The target was the ATP synthase gamma chain from Eubacteriales: MATANLKDIKRRIKSVESTMQITKAMELVASSKLRRAKEKAERAEPFFNMLYQMMCQIVAESGDFQSTFLQHHTGGAVLLIAIAGDRGLAGGFNSNVFKQVQIRMEELQTAGREPVVIAIGRKAVEYFQRRNVRILAEFENIGEDITVYKALDIAERIVTLYEKGDIQAVELIYTNYVSPLVQEAHHMHVMPVEHLEYAPGGYHALTTYEPSPEAVFDALIPKYLAGMLYCAVIESFAAEQAARRLAMENATDNATEMITDLSLVYNRARQSAITQEITEIVSGANAQS

The starting minibinder had 94 residues: DEDEIFSALDAFIDLYFDADELAQKIDDDDDDDDDDDDKRDELRKLIKMLIPALKKAIRLLGKYLDEDDDDDDELEEIYKILKKMLKKLKERME

A model of the two together, with the target as the first chain:
Amino acid sequence: MATANLKDIKRRIKSVESTMQITKAMELVASSKLRRAKEKAERAEPFFNMLYQMMCQIVAESGDFQSTFLQHHTGGAVLLIAIAGDRGLAGGFNSNVFKQVQIRMEELQTAGREPVVIAIGRKAVEYFQRRNVRILAEFENIGEDITVYKALDIAERIVTLYEKGDIQAVELIYTNYVSPLVQEAHHMHVMPVEHLEYAPGGYHALTTYEPSPEAVFDALIPKYLAGMLYCAVIESFAAEQAARRLAMENATDNATEMITDLSLVYNRARQSAITQEITEIVSGANAQS
Amino acid sequence: DEDEIFSALDAFIDLYFDADELAQKIDDDDDDDDDDDDKRDELRKLIKMLIPALKKAIRLLGKYLDEDDDDDDELEEIYKILKKMLKKLKERME
């Protein structure tokens, strides 16, 4: 019978209790960050919807205009913008992004197209640094604090590379926040811009475009790309926080169950030690004082 | 203010993540004493930064709980945990 187990069992209970309380704090912070991210996205959405509608309107009203941002390309380098988190302990959030990245990189390799990456999030940076791929830029700790201006700075750099022909397509791998319980990694084609849907009705004949519809459309592209990037980063951050809240809730539940089991083991061992102590007192009184 | 409390908790949790990651790297490394000594010095610096972050979170939680009723049982539990952690960190730094 192992009488020394009481000290070890009690230490385990205290360790598990400390871990449980940290996971509870992480759950609460993740919930707060999720709420703030959703509010931030809601405030930005009307402006980016307006930009999208302006681009649709220009295409619908201008007839035969041409833009390099609308033209199909079958070769050349493809920019993958991969958005992951900065920390672990978010369930499958990061690994699900990297599964989509791996699938897309294999498709590009088979098609003879070079993948080039922008890594957003420390986990994405670490992922790509261990791989043989050209990394154009790395961004860490921007998910919570990204501004429209930061997104525009990144977008303008991308547009410059696209106009020079250094990249022929832009694609985004991010996580869609579907619900508090469901977050799904998603692959989106961003440039060339396709399928601009015009929503007829509710607006009037439009102004002339100076110097041309093509020039106005092309001037909107960096802002459009910035909006897509900004929203994708915020939505991925919200999804990360939702996934972390769930992971921490599960860890707290598992810790609670472990404490219950260890407490039962502790109580049984304590009763056995008391019984043995009584027996030793009786034996010790006979042998010595 | 509730937003200040969560910001302070977040800052503490970020430092906790940094310290935990560095501690795991120390445990996983081979026998290279120079690298381990530098990492242990960096870990001590991170732990020292935990103390002010923890004090700020405790102060803000304490004010909030004094001004509010018992409906915030989860925050009160976190407050007690943070105070225990601060006591342990101060003892280890002495």
């Amino acid at each position: 019978m192992a009488t020394a187990n009481l000290k070890d069992i009690k230490r385990r209970i205290k360790s598990v209790e400390s871990t449980m309380q940290i996971t509870k704090a992480m759950e609460l912070v993740a919930s707060s960050k999720l709420r703030r991210a959703k509010e931030k996205a809601e405030r930005a959405e009307p402006f980016f919807n307006m930009l999208y509608q302006m681009m649709c309107q220009i295409v619908a009203e201008s007839g035969d205009f041409q833009s390099t941002f609308l033209q199909h390309h079958t070769g050349g380098a493809v920019l993958l913008i991969a958005i992951a988190g900065d920390r672990g302990l978010a369930g499958g959030f990061n690994s699900n992004v990297f599964k989509q990245v791996q699938i897309r990189m294999e498709e590009l390799q088979t098609a003879g197209r070079e993948p080039v990456v922008i890594a957003i999030g420390r986990k994405a940076v670490e992922y790509f640094q261990r791989r043989n791929v050209r990394i154009l830029a790395e961004f860490e700790n921007i998910g919570e604090d990204i501004t429209v201006y930061k997104a525009l700075d990144i977008a303008e750099r991308i547009v410059t590379l696209y106009e020079k022909g250094d990249i022929q397509a832009v694609e985004l791998i991010y996580t869609n926040y579907v619900s508090p319980l469901v977050q799904e990694a998603h692959h989106m084609h961003v440039m060339p811009v396709e399928h601009l849907e015009y929503a007829p009705g509710g607006y009037h004949a439009l102004t002339t475009y100076e110097p041309s519809p093509e020039a106005v459309f092309d001037a909107l592209i960096p802002k459009y790309l910035a909006g897509m990037l900004y929203c994708a980063v915020i939505e991925s951050f919200a999804a990360e926080q939702a996934a972390r809240r769930l992971a921490m809730e599960n860890a707290t539940d598992n810790a609670t169950e472990m404490i219950t089991d260890l407490s039962l083991v502790y109580n049984r061992a304590r009763q056995s030690a008391i019984t043995q102590e009584i027996t030793e007192i009786v034996s010790g009184a006979n042998a010595q004082s | 203010d509730e937003d200040e409390i969560f910001s302070a908790l977040d800052a503490f949790i970020d430092l906790y993540f940094d310290a935990d990651e560095l501690a795991q790297k120390i445990d996983d490394d081979d026998d290279d004493d120079d690298d381990d000594d530098d990492k242990r010095d960096e870990l001590r610096k991170l732990i020292k930064m935990l103390i002010p972050a923890l004090k700020k979170a405790i102060r803000l939680l304490g004010k909030y709980l004094d001004e509010d009723d018992d409906d915030d049982d989860e925050l009160e539990e976190i407050y007690k945990i943070l105070k225990k952690m601060l006591k342990k960190l101060k003892e280890r730094m002495e």

The site was a helical stretch of the target from E17 to R36, plus its loop residues R87, L89 and E144. All structures and binding outcomes here were computed from modelled complexes, not measured.

## Mutant 1

The replacements were F to H at position 17 and E to D at position 21, in helix 1. Neither old residue had definable contacts, as the starting design could not be docked reliably. Put simply, the pair was predicted to make the binder stick less tightly. Its placement remained uncertain, leaving no structural explanation, and the start stayed the working design.

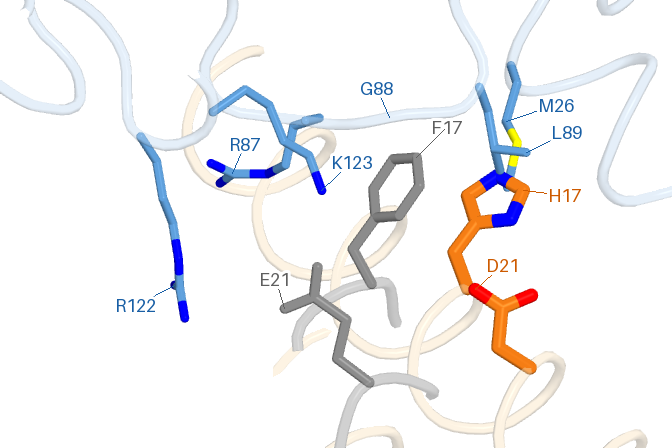
F to H at 17 and E to D at 21 near target M26, R87 and L89, with old side chains gray, new ones orange and target residues blue. Only one of the repeated predictions is pictured each time, with dashes for its possible hydrogen bonds; the discussion ignores those that don't recur across predictions.

## Mutant 2

Next came I to L at position 78, in helix 3 of the still unplaced binder. One would expect this mutant to bind far more tightly than the working design. A defined complex emerged, with L78 against target A25, L28 and V29. Leucine branches farther from the backbone than isoleucine, which probably suited this hydrophobic patch. It became the working design.

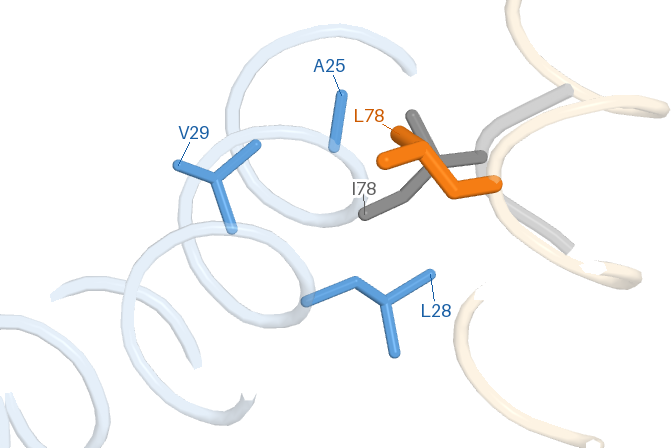
I to L at 78 by target A25, L28 and V29, with the old binder overlaid on the new pose.

## Mutant 3

This combined D to F at position 10 with F to E at position 12. D10 had formed salt bridges with target K33 and R87, while F12 grazed target I22. From what the model said, the pair likely diminished binding greatly. No reliable complex remained, perhaps because the bridges vanished or a charge replaced a hydrophobic ring. Both were dropped.

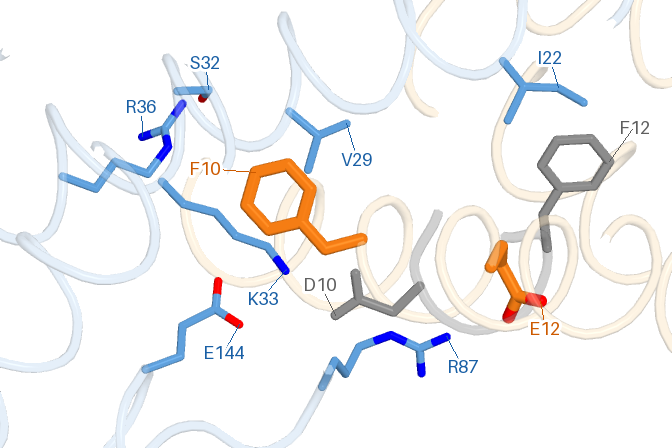
D to F at 10 and F to E at 12 near target I22, K33 and R87.

## Mutant 4

The replacement was F to I at position 6, where the helix 1 ring lay against target V29, S32, K33 and R36. Following it, predicted binding was much weaker. I6 reached only S32 and R36, the binder shifted, and its E2 lost a salt bridge to target R36. Isoleucine apparently could not fill the ring's space, and F6 stayed.

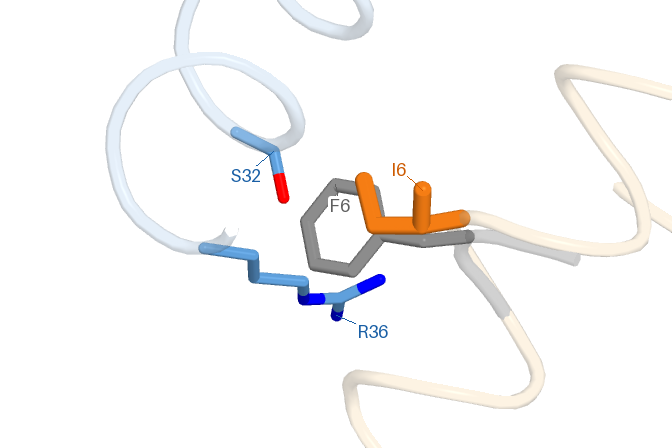
F to I at 6 by target S32 and R36, with the old binder overlaid on the new pose.

## Mutant 5

Here L to V at position 9 accompanied E to M at position 77. L9 had touched target V29, and E77 target L28. In short, the modelled binder stuck far less tightly. Both contacts survived, and although binder D10 stopped resting against target R87, that hardly explained so large a loss. Neither replacement was kept.

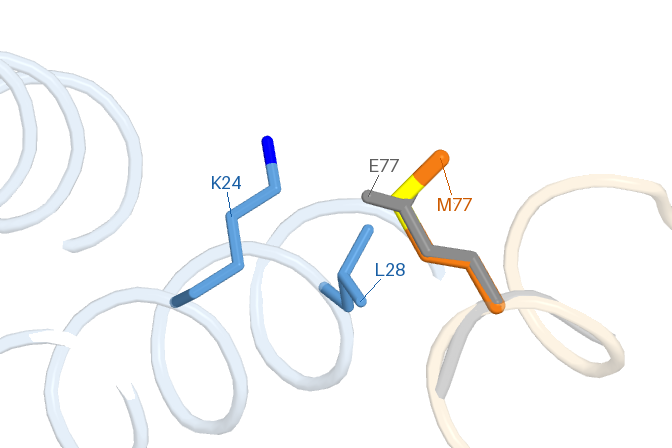
E to M at 77 near target K24 and L28.

## Mutant 6

The replacements were D to Y at position 3 and D to K at position 10. D3 had paired with target R36, and D10 with target K33 and R87. One would expect this mutant to bind far more weakly. It had no dependable placement, plausibly because two acids were removed and a lysine faced positive charges. It was discarded.

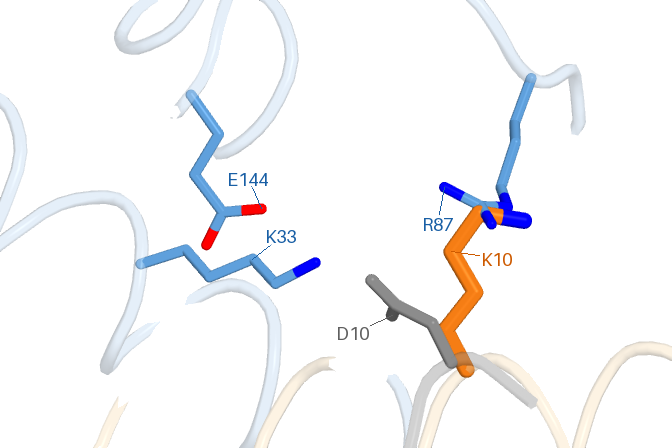
D to K at 10 near target K33, R87 and E144, with the mutant overlaid on the earlier pose.

## Mutant 7

This paired E to R at position 2 with L to Q at position 75. E2 had bridged to target R36, while L75 only brushed target S32. According to the model, binding likely fell sharply. The docking became uncertain. Repulsion between arginines was a possible cause, though the polar Q75 could have contributed. The working design stood.

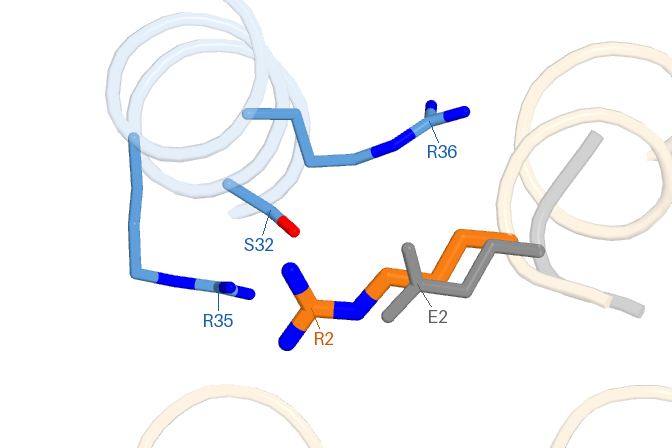
E to R at 2 near target S32, R35 and R36, with the mutant overlaid on the earlier pose.

## Mutant 8

Next were D to A at position 10, removing the partner of target K33 and R87, and Y to K at position 16, removing a ring that touched target I22. After these replacements, computed binding was far weaker. No convincing complex formed, and both were rejected. Every mutant lacking D10 had now lost its placement, suggesting the acid mattered, though each carried a second replacement.

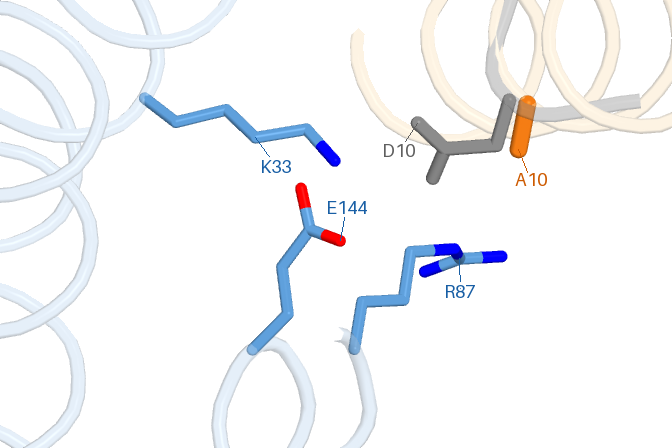
D to A at 10 near target K33, R87 and E144, with the mutant overlaid on the earlier pose.

## Mutant 9

Y to F at position 16 removed just the hydroxyl from the ring beside target I22. Put simply, this was predicted to make the binder stick less tightly. F16 still met I22, so the contacts did not explain the decline. Y16 was retained.

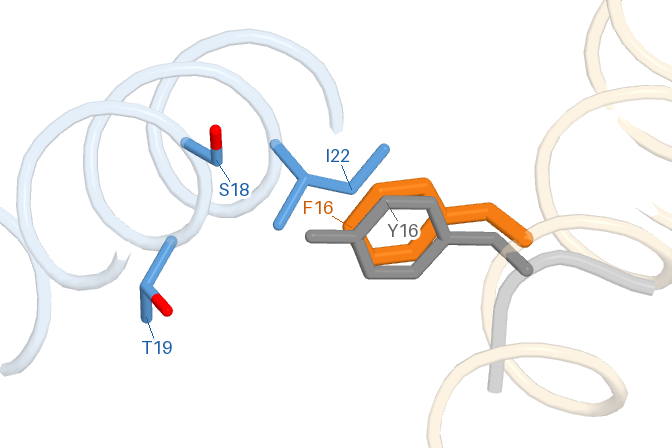
Y to F at 16 near target S18, T19 and I22.

## Mutant 10

This combined F to E at position 6 with L to I at position 9. Both old residues had touched target V29, and F6 also covered target S32, K33 and R36. One would expect much weaker binding than with the working design. The binder no longer docked reliably, perhaps for want of the ring, although I9 was not tested separately. Both were dropped.

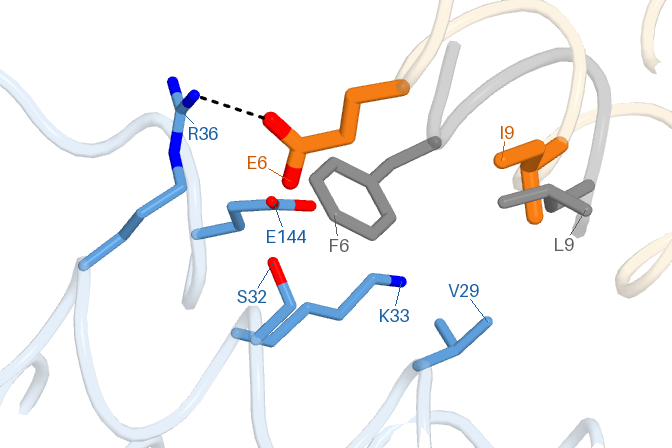
F to E at 6 and L to I at 9 near target V29, S32, K33 and R36.

## Mutant 11

The replacements were Y to W at position 16 and E to N at position 74. Y16 had touched target I22, while E74 lay against target L28 and hydrogen-bonded to target S31. From what the model said, the pair likely enhanced binding. W16 spread across target S18, T19 and I22, N74 preserved the old contacts, and binder E2 gained a bridge to target R35. The broader ring may have helped, but its effect was not isolated. Both entered the working design.

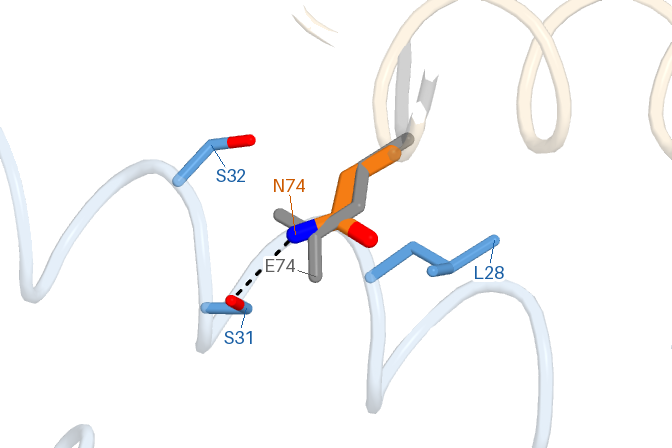
E to N at 74 near target L28, S31 and S32.

## Mutant 12

Here F to Y at position 6 came with W to Y at position 16. F6 had spanned target V29, S32, K33 and R36, and W16 target S18, T19 and I22. Following these replacements, predicted binding was far weaker. Y6 missed V29, Y16 met only I22, and binder K88 lost its bridge to target E17. Reduced coverage at either position could have been responsible. The mutant was set aside.

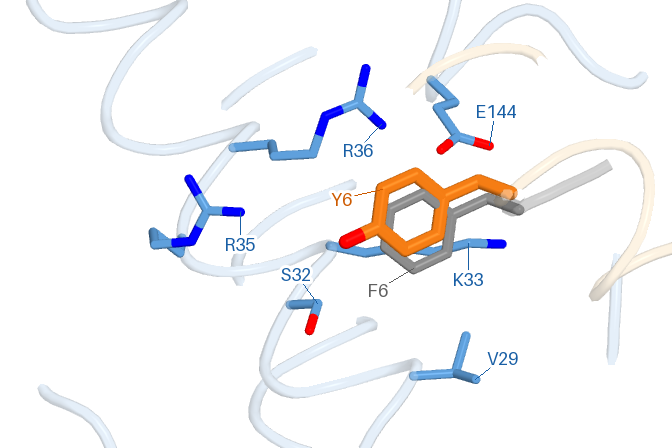
F to Y at 6 near target V29, S32, K33 and R36.

## Mutant 13

This paired D to S at position 72, in a loop, with I to M at position 81, in helix 3. D72 had bridged to target R35, and I81 touched target Q21 and K24. In short, the modelled binder stuck much less tightly. M81 additionally reached target M20, but S72 made no lasting contact, the binder shifted, and its E2 let go of target R35 and R36. Lost charge pairing may have outweighed the extra packing. Neither was kept.

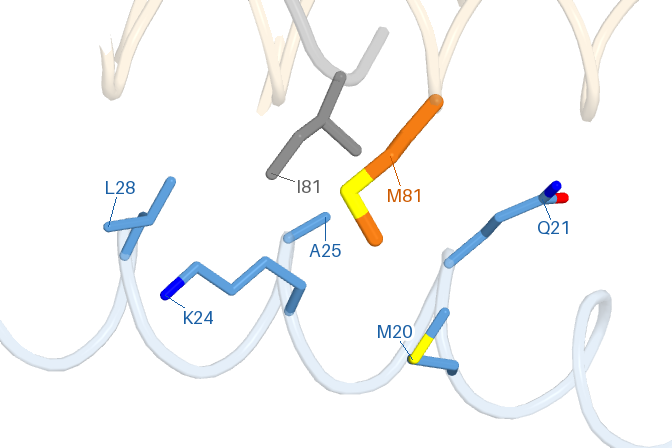
I to M at 81 near target M20, Q21 and K24.

## Mutant 14

F to I at position 6 was tried on the updated working design, where the ring still met target V29, S32, K33 and R36. One would expect this mutant to bind far more weakly. I6 touched only target L28 and S32, and the shifted binder lost E2's salt bridges. This again suggested that the ring held helix 1 in position, and F6 stayed.

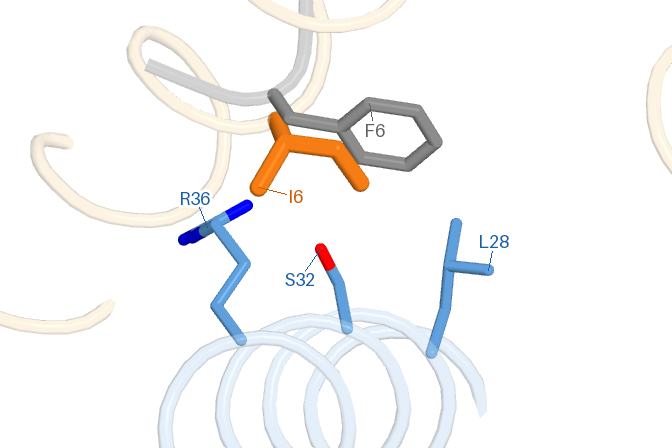
F to I at 6 by target L28, S32 and R36, with the old binder overlaid on the new pose.

## Mutant 15

The replacements were F to D at position 6, removing the ring from target V29, S32, K33 and R36, and E to V at position 77, beside target L28. According to the model, they likely diminished binding. V77 still touched L28, and D6 bridged to target R36, but binder E2 lost its bridges. The new charge pair perhaps compensated only partly for these losses. The working design was unchanged.

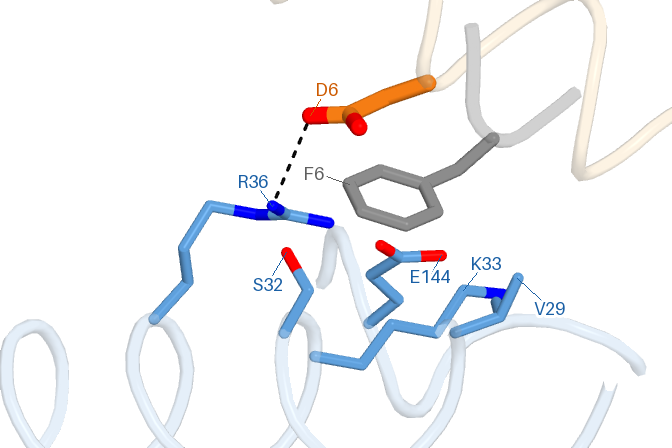
F to D at 6 near target V29, S32, K33 and R36.

## Mutant 16

This combined L to F at position 75 with I to L at position 81. L75 had skimmed target S32, and I81 rested against target Q21 and K24. Following these replacements, the binder was predicted to bind more strongly. F75 remained marginal, L81 added target A25, and binder N74 gained a hydrogen bond to target S32. Leucine may have fitted better, although the replacements were not separated. Both were kept.

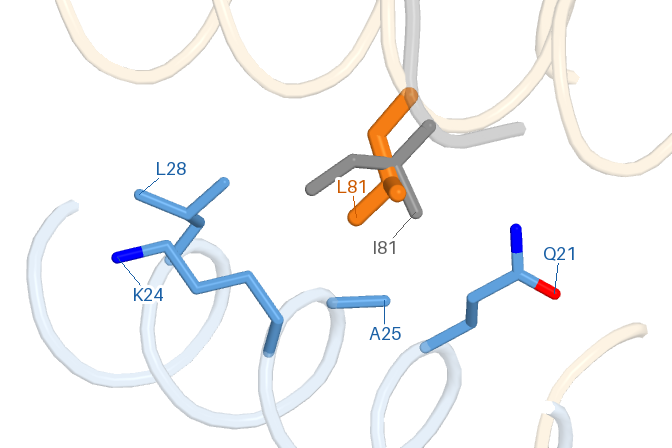
I to L at 81 near target Q21, K24, A25 and L28.

## What the predictions favor

The best design overall was mutant 16, carrying W16, N74, F75, L78 and L81, with a confidently modelled interface and far stronger predicted binding than the start: DEDEIFSALDAFIDLWFDADELAQKIDDDDDDDDDDDDKRDELRKLIKMLIPALKKAIRLLGKYLDEDDDDDDNFEELYKLLKKMLKKLKERME

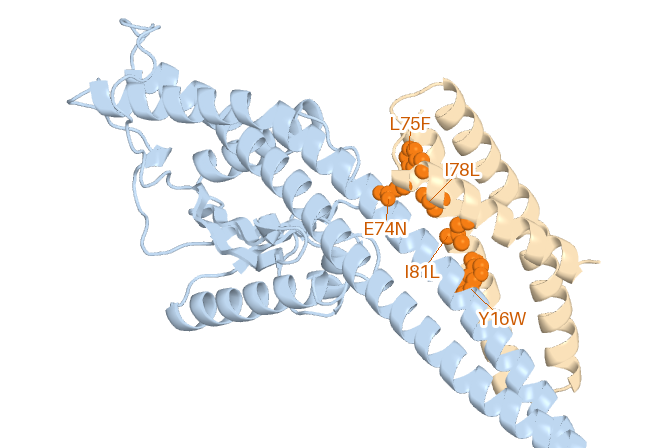
The final complex, with the target pale blue, the binder pale orange and side chains differing from the start as orange spheres.

The predictions favored two binder helices covering the target helix's hydrophobic face. The clearest evidence, from single replacements, supported leucine at 78 against target A25, L28 and V29, and phenylalanine at 6 against target S32, K33 and R36. Paired replacements supported tryptophan at 16 over target S18, T19 and I22, and leucine at 81 by target A25, with N74 and F75 as their respective companions. Binder L9, F12, I13, F17 and M85 supplied further nonpolar contact.

Around that core, the models favored complementary charges: binder E2, D3 and D72 facing target R35 and R36, binder D10 and D14 facing target K33 and R87, and binder E77 and K88 facing target K24 and E17, respectively. They argued against replacing F6, putting phenylalanine at 16, or restoring isoleucine at 78. With less certainty, since those replacements came in pairs, they also disfavored shortening L9 and neutralizing or reversing the acids at 2, 3, 10 and 72.